# Editing a nanobody against a MerR family regulator

The target is a MerR family transcriptional regulator from Bacillales.

Target sequence: MKGTITINQLARIFDISHHQIRYYEEKGLLFPSYVDKNKYRKYALKEIYQLAQILMLRNLNISINQIKDI

Starting nanobody, numbered sequentially along its chain: QVQLVESGGGVVQTGDSLMLSCTVSGHISSDSIFGWFRQTPRKQREFVAAIAYDGSFTIYGNSVKGRFTVSRDNAKNMVYLRMNSLKPEDTAVYFCAVGTLRPPSLLSLRIEVYWGQGTQVTVSS

All structures and outcomes here come from computation, and none from laboratory measurement.

## Along CDR3

Q: What follows when the nanobody changes T to V at position 100 and L to N at position 109, both in CDR3?

A: Predicted binding diminishes sharply against the reference, the best design so far, which is still the starting nanobody. There, T100 grazes target M56, while L109 rests on target I13 and F14 and forms a backbone hydrogen bond with I13. The mutant cannot be placed reliably. Polar asparagine may suit that greasy patch poorly, but this pair does not isolate it.

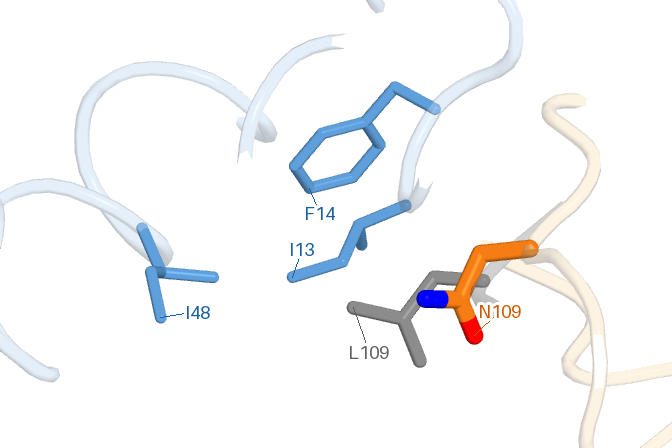
L to N at position 109, with the old side chain gray, the new one orange, and target I13, F14 and I48 blue. Each close-up shows one of several predicted models, with close polar atoms joined by dashes; only those that persist from model to model count as bonds in the text.

Q: How about G to E at position 99 with L to E at position 101?

A: These edits are predicted to diminish binding greatly. In the reference, G99 lies just within reach of target M56 and L60, and L101 covers target A52 and M56. No dependable complex emerges for the mutant, plausibly because burying negative charges against nonpolar residues is costly.

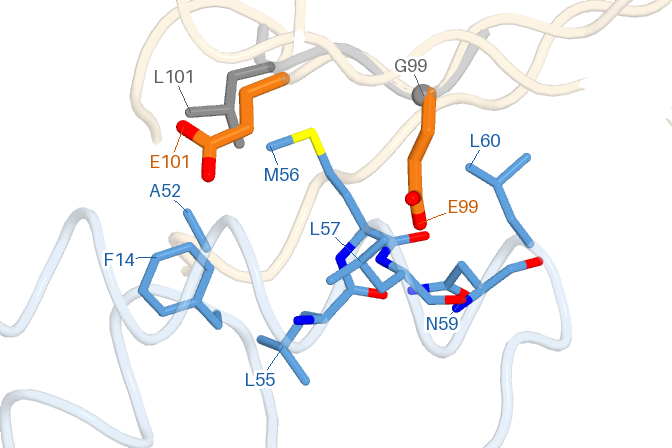
G to E at position 99 and L to E at position 101, overlaid on the reference pose near target A52, M56 and L60.

Q: What does CDR3 make of L to W at position 101 and V to Y at position 113?

A: Modelled binding is much diminished. Binder L101 normally meets target A52 and M56, and binder V113 meets target N59. The aromatic replacements may be too bulky together, though the mutant's placement is too uncertain to tell.

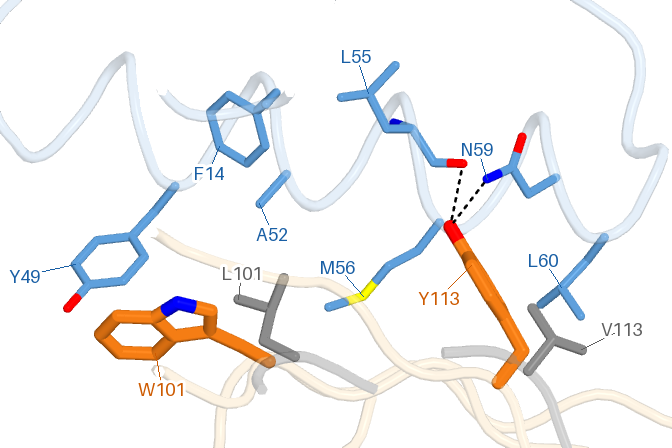
L to W at position 101 and V to Y at position 113, beside target A52, M56 and N59.

Q: Suppose we change S to G at position 32, in CDR1, and L to P at position 109?

A: The pair is predicted to diminish binding. Position 32 only brushes target M56 either way. Proline still lies against target I13 and F14, but the backbone hydrogen bond to I13 disappears. Proline lacks an amide hydrogen and constrains the backbone, which could explain the decline, although glycine's flexibility may contribute.

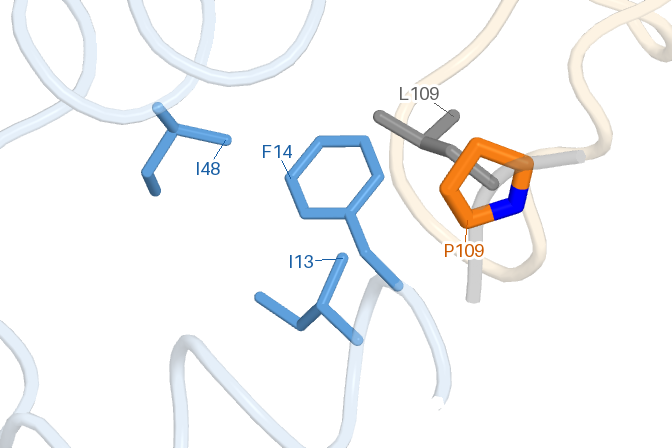
L to P at position 109, with target I13, F14 and I48.

## CDR2 and its neighbouring loops

Q: What is the effect of F to H at position 57, in CDR2?

A: This edit alone is predicted to diminish binding severely. The phenylalanine sits against target Q53, L57 and I70, whereas the histidine mutant finds no convincing arrangement. A smaller, more polar ring seems a poor partner for leucine and isoleucine.

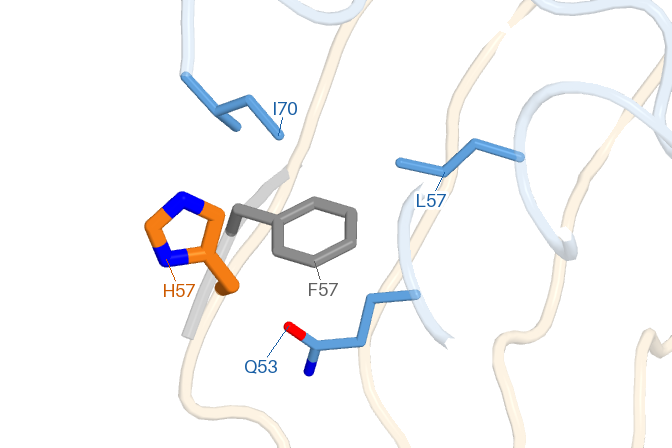
F to H at position 57, with target Q53, L57 and I70.

Q: And S to K at position 108, in CDR3?

A: Lysine is predicted to boost binding, so K108 joins the reference. Serine hardly reaches target I13, while lysine settles against it. The gain may come from the long hydrocarbon stem of lysine, since no salt bridge appears.

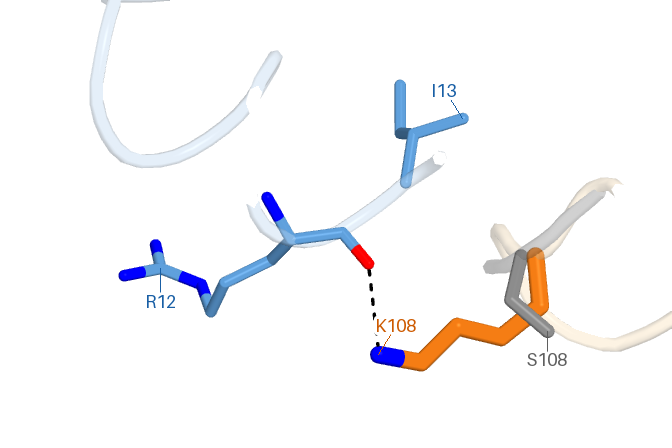
S to K at position 108, near target R12 and I13.

Q: Where do F to M at position 57 and L to W at position 101 lead?

A: They greatly diminish predicted binding. Methionine keeps target I70 but gives up Q53 and L57, while tryptophan adds target F14 to A52 and M56. Elsewhere, binder I59 gains target L57, binder K108 gains target D15, and binder D31 loses target Y49. New contacts apparently need not make up for lost ones, though neither edit can be singled out.

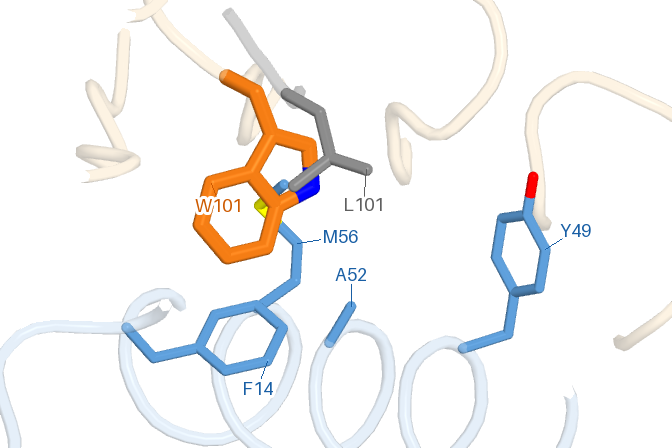
L to W at position 101, among target F14, Y49, A52 and M56.

Q: What of F to Y at position 57 with T to S at position 100?

A: Binding is expected to diminish. Tyrosine forms a hydrogen bond to target Q53 and retains I70, but leaves L57. Position 100 skims target M56 as before. The polar bond may be a poor trade for nonpolar packing, although serine could share the responsibility.

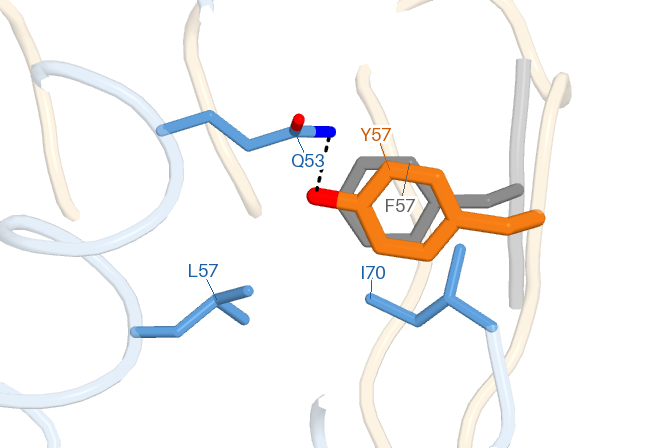
F to Y at position 57, beside target Q53, L57 and I70.

Q: How does a mutant fare with I to T at position 59, in CDR2, and G to F at position 99?

A: Its computed binding diminishes steeply. In the reference, I59 leans on target Q66 and I70, and G99 lightly touches target M56 and L60. Threonine offers less nonpolar surface and phenylalanine needs far more room than glycine, but without a trustworthy structure, both explanations remain guesses.

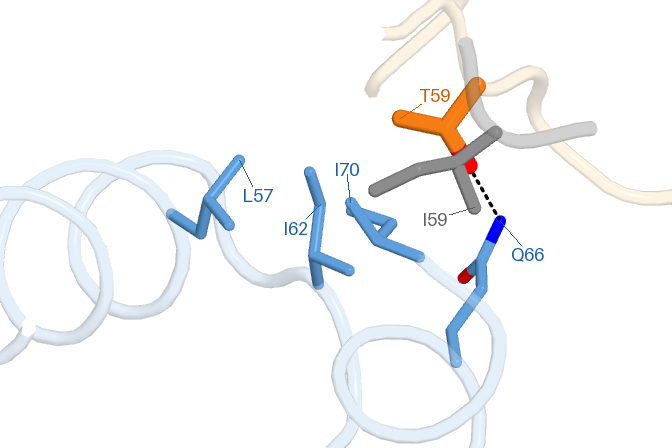
I to T at position 59, with target L57, I62, Q66 and I70.

## Facing the target helix around M56

Q: What happens with I to W at position 33, in CDR1, and A to M at position 97, in CDR3?

A: The combination is predicted to diminish binding heavily. Binder I33 spans target Q53, M56, L57 and L60, and binder A97 just reaches that same L60. The mutant has no well-defined position on the target, perhaps because the larger side chains crowd an already snug fit.

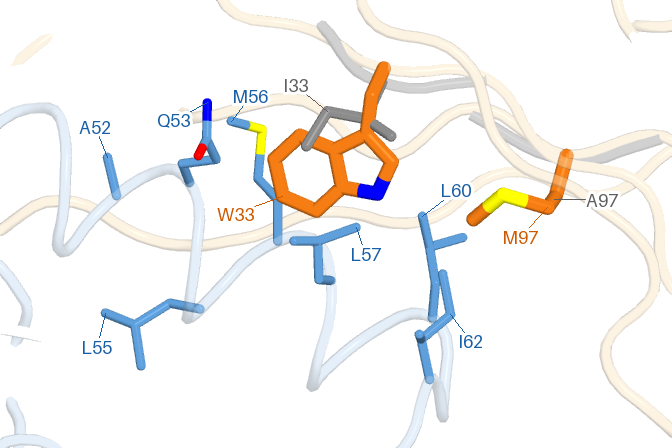
I to W at position 33 and A to M at position 97, overlaid on the reference pose by target Q53, M56, L57 and L60.

Q: What about D to T at position 31, in CDR1, with G to A at position 99?

A: Together they boost predicted binding, and both pass into the reference. Threonine lies against target Y49, as aspartate does. Alanine turns glycine's faint touch on target M56 and L60 into real packing. A small hollow with room for a methyl group would also fit the results with glutamate and phenylalanine, but threonine may supply some of the gain.

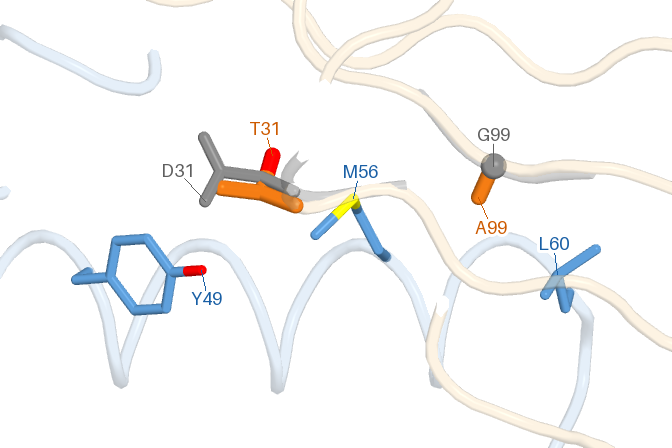
D to T at position 31 and G to A at position 99, with target Y49, M56 and L60.

Q: What comes of I to T at position 33 and F to M at position 57?

A: Modelled binding diminishes by a wide margin. Threonine holds on to target M56 but loses L57 and L60. Methionine keeps target L57 and I70 but loses Q53, while binder I59 picks up target L57. Thinner coverage of this largely nonpolar helix face is a likely cause.

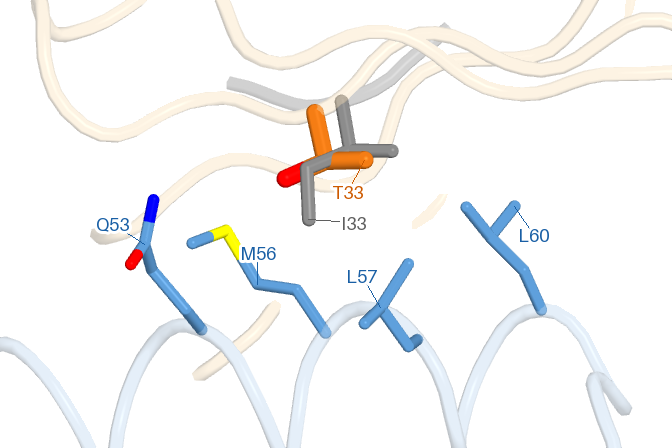
I to T at position 33, facing target Q53, M56, L57 and L60.

## The flanks of the interface

Q: Do L to Y at position 109 and V to L at position 113 alter the picture?

A: Predicted binding is essentially unchanged, and the reference stays. Tyrosine preserves the backbone bond to target I13 and the packing on I13 and F14, adding I48. Position 113 moves from target N59 to L60, and binder I111 also loses N59. The gains and losses may cancel.

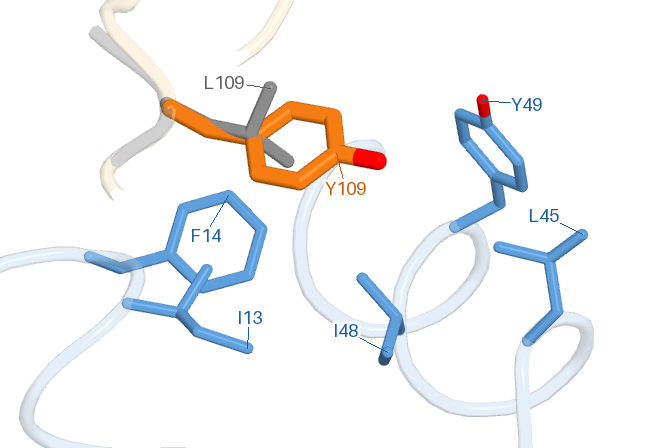
L to Y at position 109, near target I13, F14 and I48.

Q: What results from I to L at position 59 and, in CDR3, P to G at position 104?

A: The edits are predicted to boost binding, and this mutant becomes the reference. By now I59 rests only on target I70, whereas leucine reaches Q66, D69 and I70. In the binder's framework, F37 gains target I62 and K65 forms a salt bridge with target D69. Leucine's different branching may let this flank settle closer. Position 104 makes no lasting contact either way, though glycine could act through loop shape.

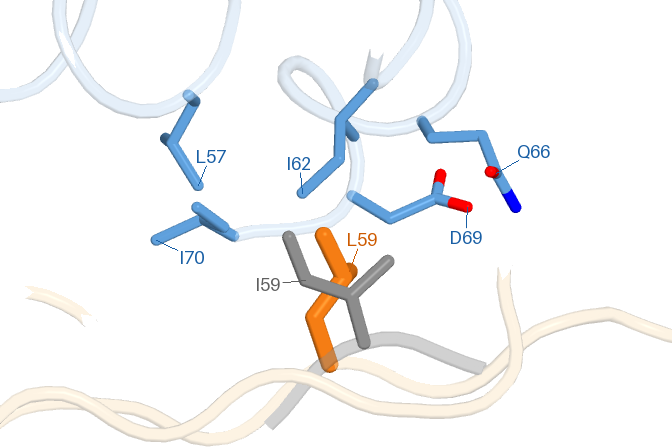
I to L at position 59, alongside target Q66, D69 and I70.

## Around target M56 and L57

Q: What does S to A at position 32 do by itself?

A: It leaves computed binding about level, so serine remains. Either residue merely grazes target M56, which suggests that the hydroxyl group matters little.

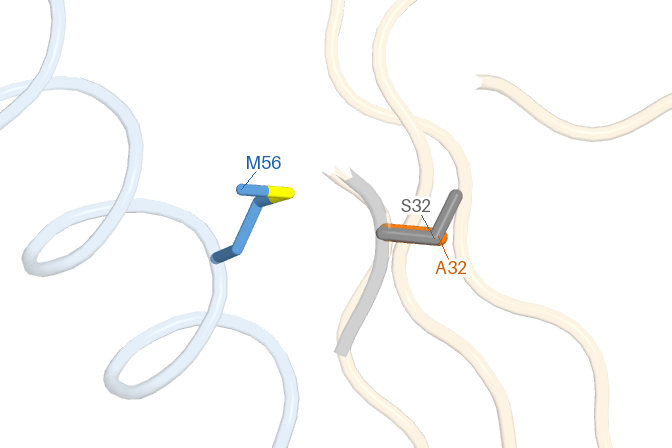
S to A at position 32, next to target M56.

Q: How do F to Y at position 57 and I to M at position 111, in CDR3, play out?

A: They are predicted to diminish binding strongly. Phenylalanine at this stage contacts target L57 and I70, and tyrosine keeps only I70. Methionine retains target L55 and M56 and exchanges N59 for F14 and A52, while binder L101 loses its contact with A52. Both Y57 mutants let go of target L57, hinting at a shared cause, although neither tests tyrosine alone.

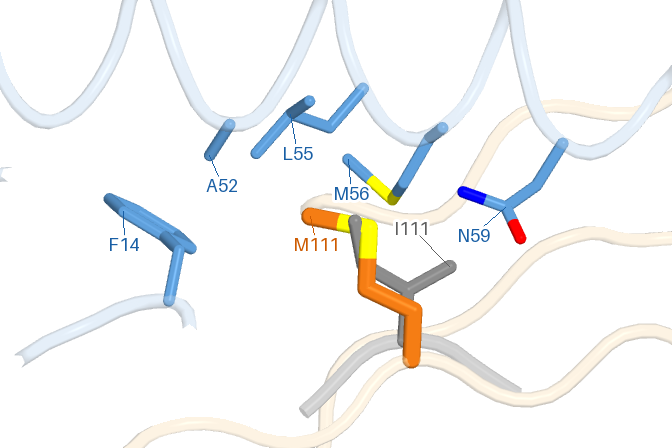
I to M at position 111, among target F14, A52, L55, M56 and N59.

Q: And if the only edit is F to N at position 57?

A: Expected binding diminishes. Asparagine loses target L57 and I70 without finding another stable partner, and the salt bridge from binder K65 to target D69 goes too. A short polar group probably cannot cover this patch. The contacts do not explain why the drop is milder than with histidine.

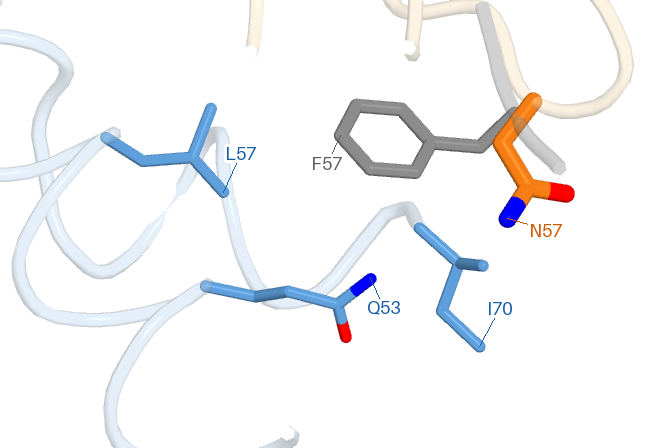
F to N at position 57, with target Q53, L57 and I70.

Q: What does T to V at position 100 do on its own?

A: Predicted binding holds about steady, and the reference keeps threonine. Both residues scarcely touch target M56. This points to asparagine at position 109 as the cause of the first mutant's decline, though the reference has changed since.

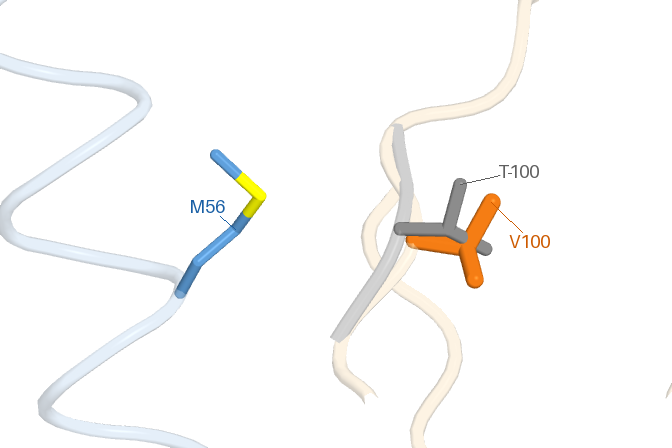
T to V at position 100, near target M56.

## The interface as a whole

The best design overall carries D to T at position 31, I to L at position 59, G to A at position 99, P to G at position 104 and S to K at position 108. Together, these edits are predicted to boost binding greatly over the start, and the interface is modelled with confidence.

Final sequence: QVQLVESGGGVVQTGDSLMLSCTVSGHISSTSIFGWFRQTPRKQREFVAAIAYDGSFTLYGNSVKGRFTVSRDNAKNMVYLRMNSLKPEDTAVYFCAVATLRPGSLLKLRIEVYWGQGTQVTVSS

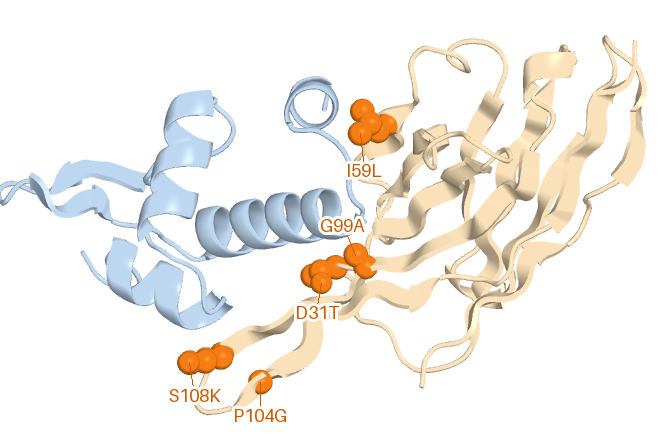
The final complex, with the target pale blue, the binder pale orange, and side chains that differ from the start as orange spheres.

The predictions favor a closely fitted nonpolar surface over target A52, L55, M56, L57 and L60. Binder I33, L101 and I111 supply medium-sized aliphatic side chains, with a small alanine at position 99. Position 57 prefers phenylalanine against target L57 and I70, and every mutant replacing it fares worse.

On one flank, the models favor a hydrophobic residue at position 109 that covers target I13 and F14 and preserves the backbone hydrogen bond. Lysine is preferred to serine at position 108, although its contact with I13 does not persist in the final model. On the other flank, binder L59 meets target Q66, D69 and I70, framework F37 and F47 cover target I62, and binder K65 pairs with target D69. Binder T31 and D54 engage target Y49, the latter through a hydrogen bond.

The predictions argue against polar or charged replacements on the nonpolar face, proline at position 109, and large aromatics at positions 33, 99 and 101, though much of that evidence comes from paired edits.